Engineer: The target is the catalytic domain of a D-isomer specific 2-hydroxyacid dehydrogenase from Pseudomonadota, and the binder is a 66-residue minibinder.

Target sequence: MYITVIDNARFPDTVEFPMLKAAKYGWQEYPQLTPEQIGENCWRTHIIITLGTELPAEVLAKLPMLKLVIEARAGLVDLETAVARGIAVSRMPEGLGCSHFCKEAVETIDDFMAGKVRHRLV

Starting design: MTLAERFERLARRLDRRYPSEDEVRRFAEQWADGGVPVRFRAVGDTVTVSLLLDGRLIRWRFERAQ

Computed backbone of the complex, before any changes:
């Protein structure tokens, strides 16, 4: 299972995501990926975390293995395309501090690996 | 040789060759495909790879990544 944070520069450098409970996974974090770089770096990615970068239909079309998007706020993911492709979208609660967001995101991924979708929109 | 020692030896060898960020990411992917929790992290100009082996976190900072 591969996880990618596409825009960690939106959070302070001192904020880190906790480790997942899973015994086997690949995790990638980038400061900010362009739409082209998302296609190039996330083609094996099952879970994207976006802290504020939009994922429009044309970007989602480049991501054949994507199963879940965790979005930090409303309006980042093209939900119509996500529904059409069977991609789950989880929107984190509003007003979380950066460290609390990271903890909540990791718990959402742990749930997802166990067959549950926390905070599911679609 | 332990897995931790093997990781550190291979990471050091890679770092000496002035690897691209993508080469470091692929190195991390090889370890993840081998069945351990692996984290590749790019922050500013810093690139790190971390492994979780037997509850112990092992981290290599790639000083020469491009």
């Amino acid at each position: 299972m591969y996880i990618t944070v596409i825009d960690n520069a939106r959070f302070p450098d001192t904020v880190e995501f906790p480790m997942l409970k899973a015994a086997k996974y690949g995790w990638q974090e980038y400061p900010q990926l362009t739409p082209e770089q998302i296609g190039e770096n996330c083609w094996r990615t099952h879970i994207i975390i976006t802290l504020g970068t939009e994922l429009p239909a044309e970007v989602l079309a480049k991501l054949p293995m994507l199963k879940l998007v965790i979005e930090a706020r409303a309006g980042l993911v093209d939900l119509e395309t996500a529904v059409a492709r069977g991609i789950a979208v989880s929107r984190m609660p509003e007003g979380l501090g950066c460290s609390h967001f990271c903890k909540e995101a990791v718990e959402t991924i742990d749930d997802f690996m166990a067959g549950k979708v926390r905070h599911r929109l679609v | 040789m332990t897995l931790a020692e093997r990781f550190e030896r291979l990471a050091r060898r890679l770092d000496r060759r002035y690897p691209s960020e993508d080469e470091v990411r692929r190195f991390a992917e090889q370890w993840a495909d081998g069945g351990v929790p692996v984290r590749f992290r790019a922050v500013g100009d810093t690139v790190t790879v971390s492994l979780l082996l037997d509850g112990r976190l092992i981290r290599w900072r790639f000083e020469r990544a491009q």

Where does the binder sit?

Analyst: Along the target strand from Y25 to Y30, with Y2, R44 and the stretch from N8 to K24 around it. The binder's first strand pairs with that strand through backbone hydrogen bonds. From its second helix, binder E29 and D33 hydrogen-bond to target Y2 and form salt bridges with target R44. Every structure and outcome here comes from computation, with nothing measured in an assay.

Engineer: Quick sanity check on G35T: predicted gain, loss, or wash?

Analyst: A large loss. Binder G35 sits in a loop, just grazing target A23 and K24, and with threonine the complex has no reliable pose. The loop may need a backbone shape that glycine adopts easily and a branched residue resists.

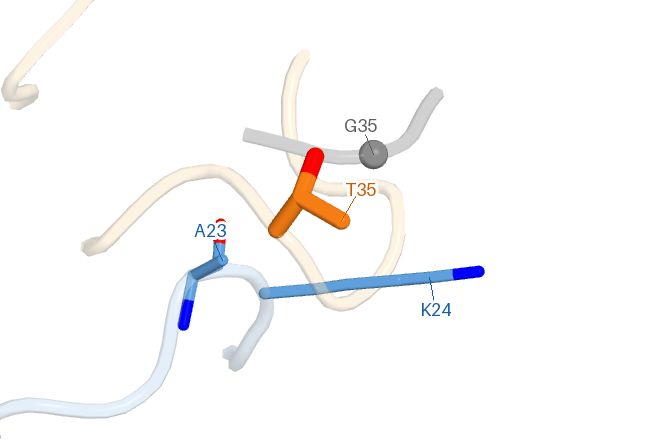
G35T laid onto the earlier design's pose near target A23 and K24, with the old side chain gray, the new one orange and target residues blue. Only one of the repeated predictions is pictured each time, with dashes for its possible hydrogen bonds; some don't hold up in repeat predictions, and the text doesn't count them.

Engineer: Would the binder be expected to bind better or worse after F40W?

Analyst: Neither, it should be similar. Binder F40, in the first strand, makes backbone hydrogen bonds with target W27 and E29 and rests against Q28 and Y30. Tryptophan keeps all that and also leans on target E29, so a larger ring seems to fit without adding much.

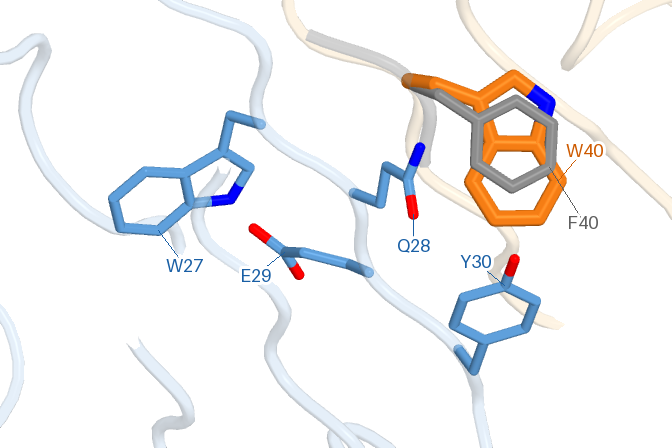
F40W with target W27, Q28, E29 and Y30.

Engineer: Is the F40H variant predicted to be the better binder?

Analyst: No, predicted worse. Histidine keeps the backbone bonds and the contact with target Y30 but loses Q28. Its smaller, more polar ring probably covers this surface less well.

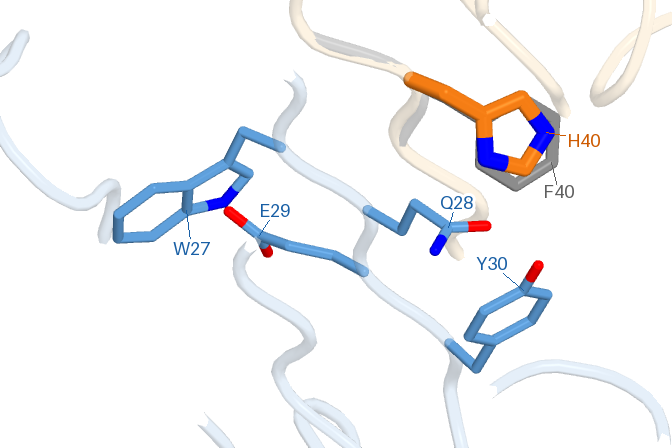
F40H beside target W27 through Y30.

Engineer: Say whether F40I hurts or helps predicted binding.

Analyst: It hurts. Isoleucine keeps the backbone bonds and target Q28 but loses Y30. The helix contacts change too: binder R25 moves from Q28 to target E29 and Y30, and some contact with target Y2 goes. I infer that position 40 needs a broad aromatic ring spanning both Q28 and Y30.

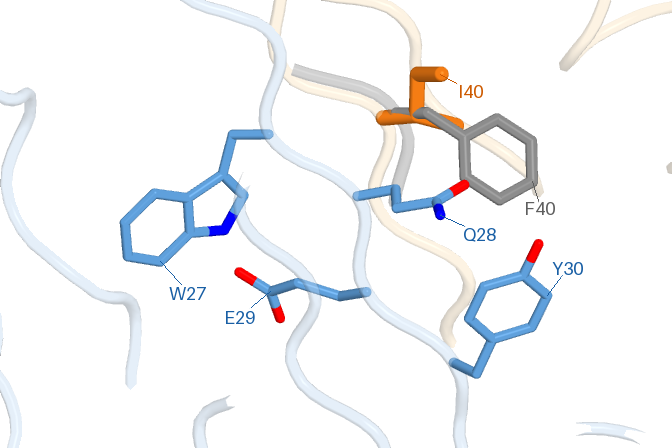
F40I alongside target W27 through Y30.

Engineer: With R25F, is modelled binding tightened or loosened?

Analyst: Greatly loosened, by the look of it. Binder R25 lies against target Q28 from the second helix, and phenylalanine leaves no dependable bound arrangement. A flexible, charged side chain may suit this polar spot better than a rigid ring, though that contact alone doesn't explain such a drop.

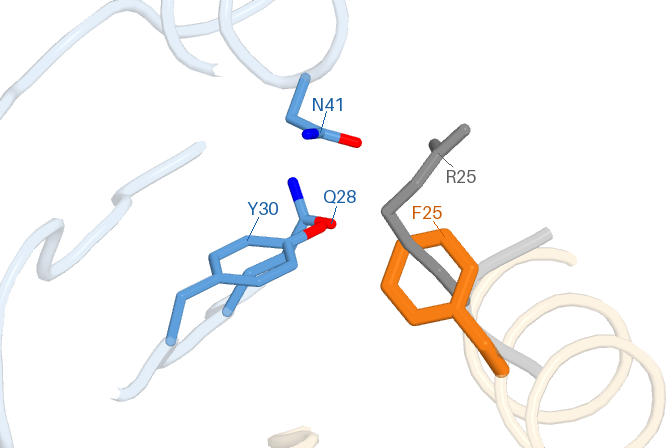
R25F with target Q28, Y30 and N41.

Engineer: And V43R: predicted gain, loss, or wash?

Analyst: A large gain. Binder V43, at the end of the first strand, only rests against target D13. Arginine keeps that contact, reaches A9, and hydrogen-bonds to the backbone of target N8 and F11. Its length and hydrogen-bond donors likely let it anchor on carbonyls that valine cannot engage, outweighing a few contacts lost elsewhere. V43R goes into the working design.

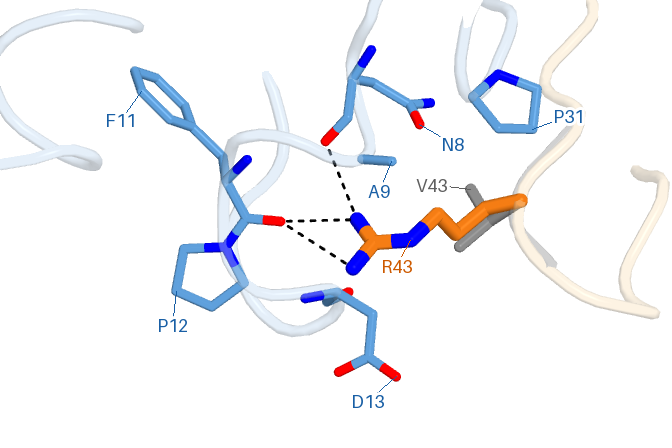
V43R with target N8, A9, F11 and D13.

Engineer: Should the working design bind better or worse after L51A?

Analyst: Better, in the prediction. Neither leucine nor alanine at this position in the binder's second strand has lasting contact with the target. Yet binder R25 and E29 regain contact with target Q28, and binder E29 recovers its backbone bond to target Y2. Perhaps the smaller side chain lets the helix settle differently. The working design now carries V43R+L51A.

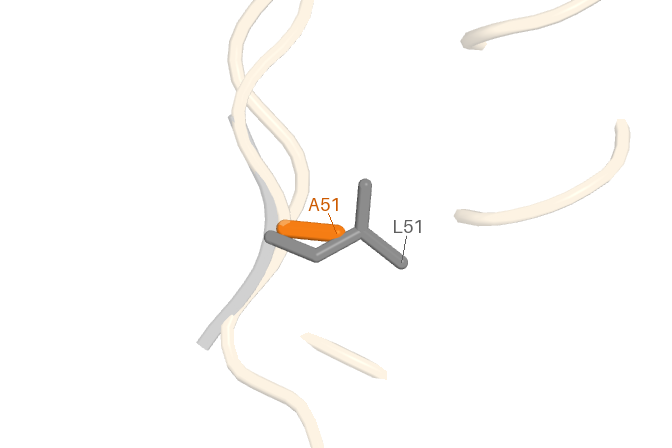
L51A, with no target residue close enough to draw.

Engineer: Is the P37A variant predicted to be the better binder?

Analyst: No, predicted comparable. Binder P37 starts the first strand, lying against target A23, K24 and Y25. Alanine keeps Y25 and, having the backbone NH that proline lacks, can hydrogen-bond to the backbone of A23. That plausibly offsets the lost packing. The working design keeps proline.

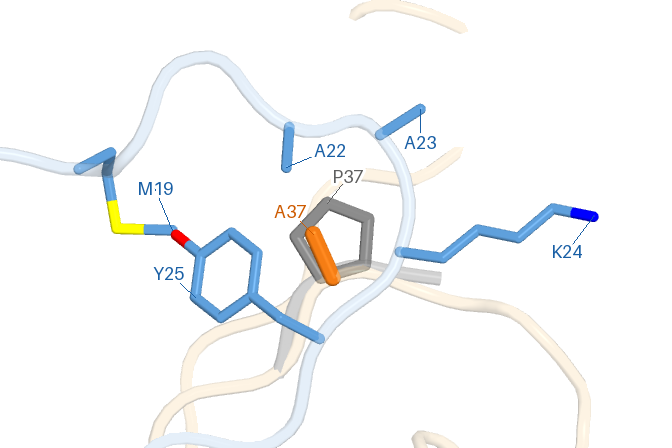
P37A with target A23, K24 and Y25.

Engineer: Does L52R hurt or help predicted binding?

Analyst: It hurts badly. Binder L52, in the second strand, has no consistent target contact. Arginine adds a hydrogen bond to the backbone of target L20, but binder E29 loses its packing against target Y2, and binder R43 slips off A9. A charge near hydrophobic target M19 may be costly, or leucine may support the binder's fold.

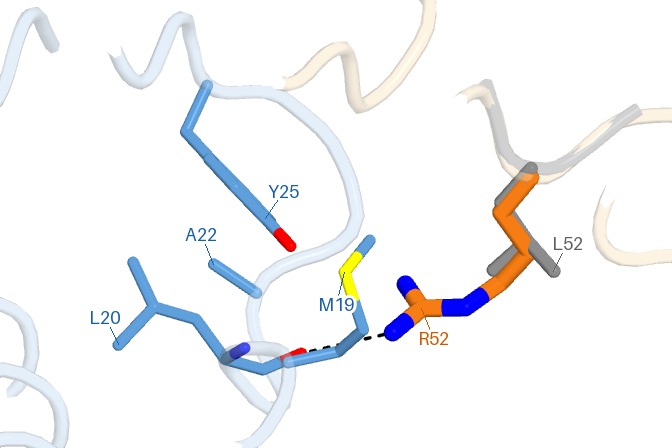
L52R with target M19, L20, A22 and Y25.

Engineer: With A32V, is modelled binding tightened or loosened?

Analyst: Loosened, it appears. Binder A32, in the second helix, only brushes target Y2, Y25 and G26. Valine presses against them, while binder E29 loses contact with Y2 and binder R25 leaves Q28. The extra bulk probably wedges the helix away from the target.

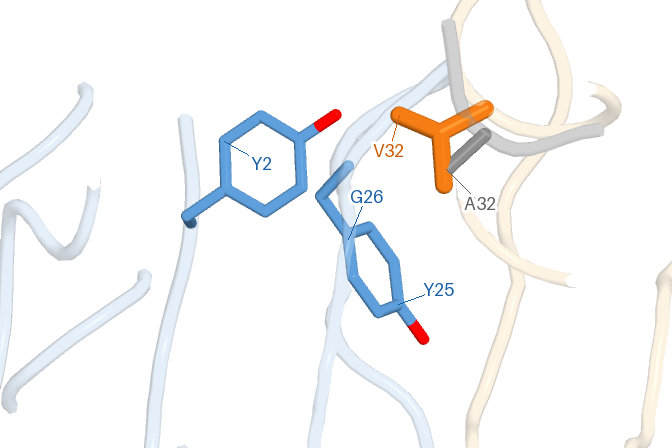
A32V with target Y2, Y25 and G26.

Engineer: Quick check on R39M: predicted gain, loss, or wash?

Analyst: A wash. Binder R39, in the first strand, hydrogen-bonds to the backbone of target F17 and P18 and lies against F17 and W27. Methionine gives up those bonds and nestles among target M19, Y25 and W27, while binder L52 also meets M19. Hydrophobic packing seems to make up for the lost polar contacts, and R39 stays.

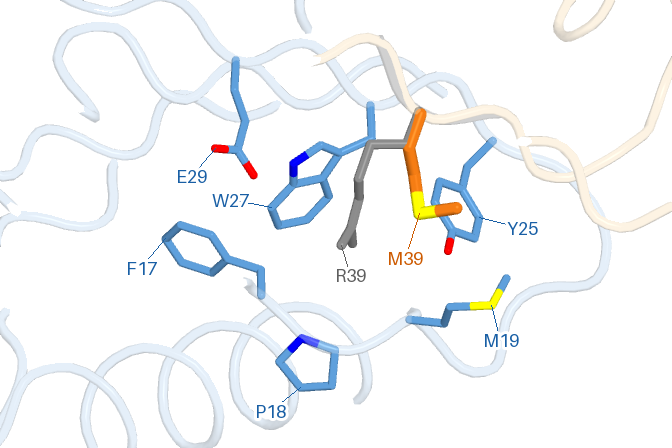
R39M with target F17, P18, M19, Y25 and W27.

Engineer: Would you expect better or worse binding after V38I?

Analyst: Much worse, apparently. Binder V38 pairs with the backbone of target Y25 and W27, and so does isoleucine. But binder E29 loses hydrogen bonds to target Y2 and Q28, and binder R25 comes off Q28. Even one extra carbon in the first strand may crowd the neighboring helix.

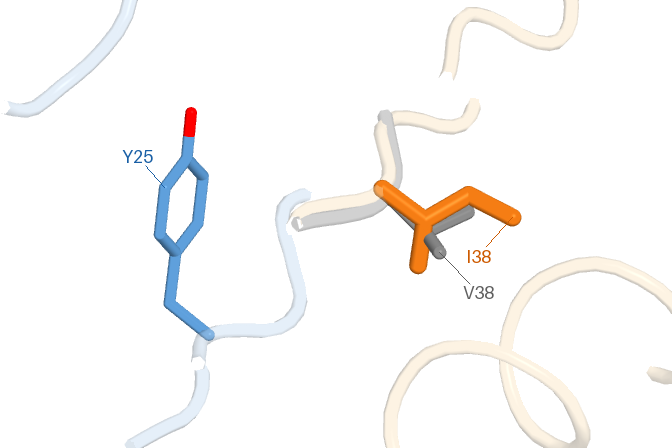
V38I beside target Y25.

Engineer: Is the A32P variant predicted to bind better?

Analyst: No, predicted far worse. Alanine's light contact with target Y2, Y25 and G26 gives way to a complex that cannot be placed with confidence. Proline removes a backbone hydrogen-bond donor and probably distorts the helix that presents binder E29 and D33.

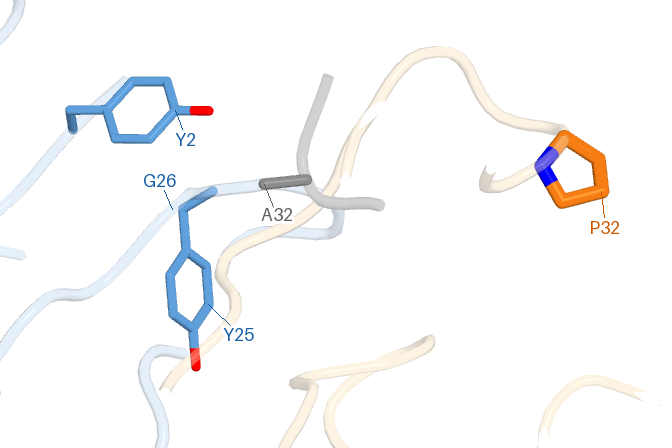
A32P laid onto the earlier design's pose near target Y2, Y25 and G26.

Engineer: Say whether R59L hurts or helps modelled binding.

Analyst: Neither. Binder R59, in the third strand, forms a salt bridge with target E16. Leucine makes no persistent target contact, and binder R43 loses A9. The bridge appears dispensable, perhaps because water competes well for charges at the edge of an interface. The working design is unchanged.

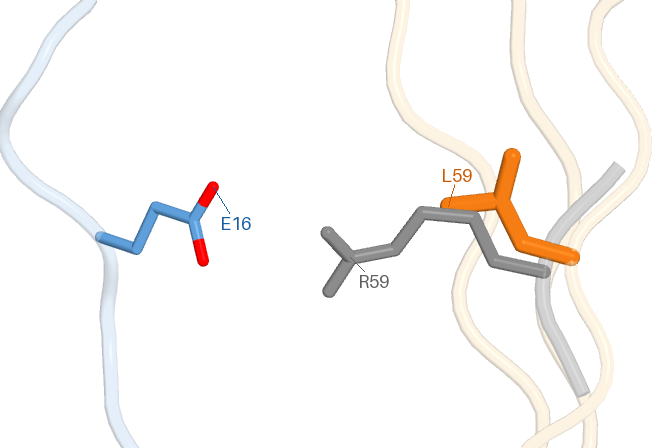
R59L with target E16.

Engineer: With A42D, is predicted binding tightened or loosened?

Analyst: Seemingly neither. Binder A42, in the first strand, hydrogen-bonds through its backbone to target N8 and E29. Aspartate preserves that and touches target P31. Binder R41 picks up target V15 and E16, while R43 loses A9. The backbone presumably does the main work at position 42, and alanine stays.

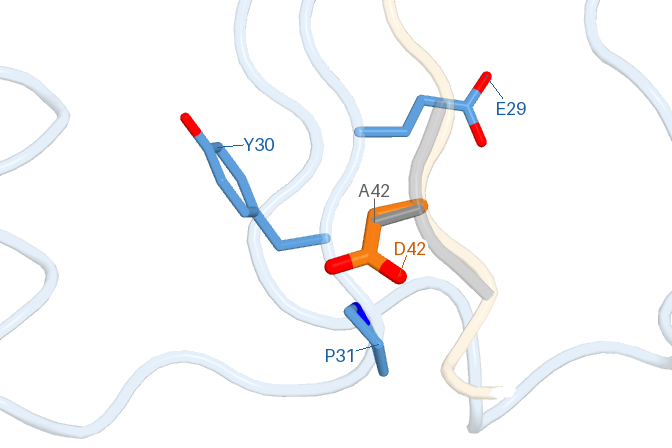
A42D with target E29, Y30 and P31.

Engineer: What about A42H: predicted gain, loss, or wash?

Analyst: A wash. Histidine retains alanine's backbone bonds and adds contact with target P31. Binder E21 meets target Y30, while other helix contacts with target Y2 and Q28 drop out. With alanine, aspartate and histidine faring alike, the side chain seems to matter little.

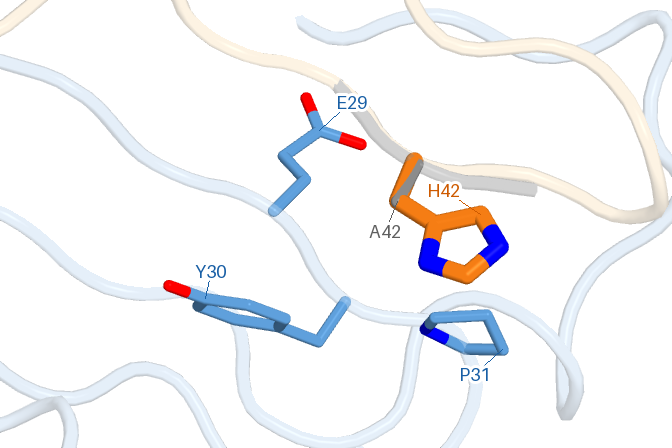
A42H beside target E29, Y30 and P31.

Engineer: Would the binder be expected to bind better or worse after R43I?

Analyst: Worse. Isoleucine still touches target N8 and D13, but loses A9 and arginine's hydrogen bonds to the backbone of N8 and F11. New contacts from binder R41 to target V15 and E16 don't compensate. Both valine and isoleucine trail arginine, which suggests those hydrogen bonds matter.

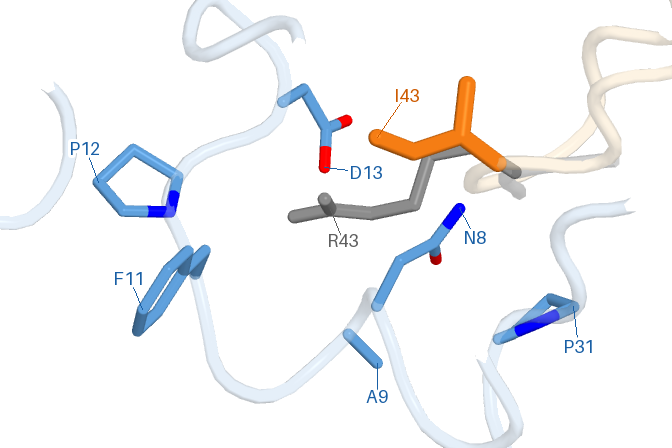
R43I with target N8, A9, F11 and D13.

Engineer: Is the G44A variant predicted to be the better binder?

Analyst: No, predicted comparable. Binder G44, in the loop after the first strand, only skims target P31, as does alanine. Binder R41 and R43 add hydrogen bonds to target V15 and N8, respectively, while R43 loses A9. The loop apparently has room for a methyl group but gains nothing from it.

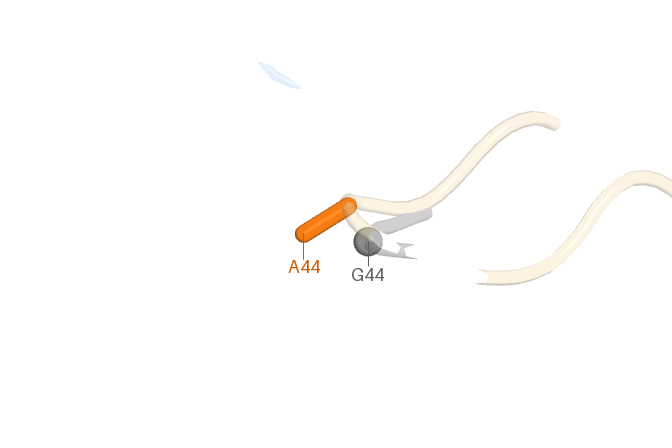
G44A, with no target residue near enough to draw.

Engineer: Which candidate comes out best overall?

Analyst: The one with V43R+L51A, predicted to bind far better than the starting design.

Final design: MTLAERFERLARRLDRRYPSEDEVRRFAEQWADGGVPVRFRARGDTVTVSALLDGRLIRWRFERAQ

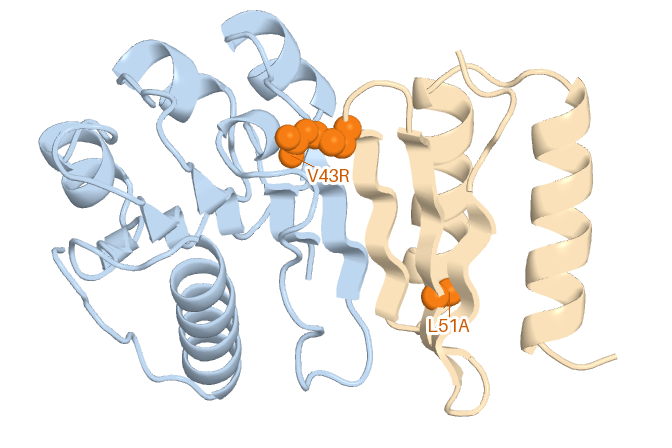
The whole final complex, with the target pale blue, the binder pale orange and the side chains that differ from the start as orange spheres.

Engineer: So what does this target want from a binder?

Analyst: The predictions favor a strand whose backbone, at binder positions 38, 40 and 42, pairs with target Y25, W27 and E29. On that strand they favor valine at 38, phenylalanine or tryptophan at 40 to cover target Q28 and Y30, and arginine at 43 to reach the backbone of target N8 and F11. Alanine is preferred to leucine at binder position 51, probably for an indirect reason.

They also favor a closely seated helix, with arginine at binder position 25 and a small alanine at 32. Binder E29 and D33 link that helix to target Y2 and R44, although no swap tests them directly. Binder positions 37, 39, 42, 44 and 59 tolerate the swaps tried.

In the binder, the predictions argue against threonine in place of G35, phenylalanine at 25, valine or proline at 32, isoleucine at 38, histidine or isoleucine at 40, short hydrophobic side chains at 43 and arginine at 52. Above all, they discourage a new local contact that comes at the cost of the helix's fit against target Y2 and Q28.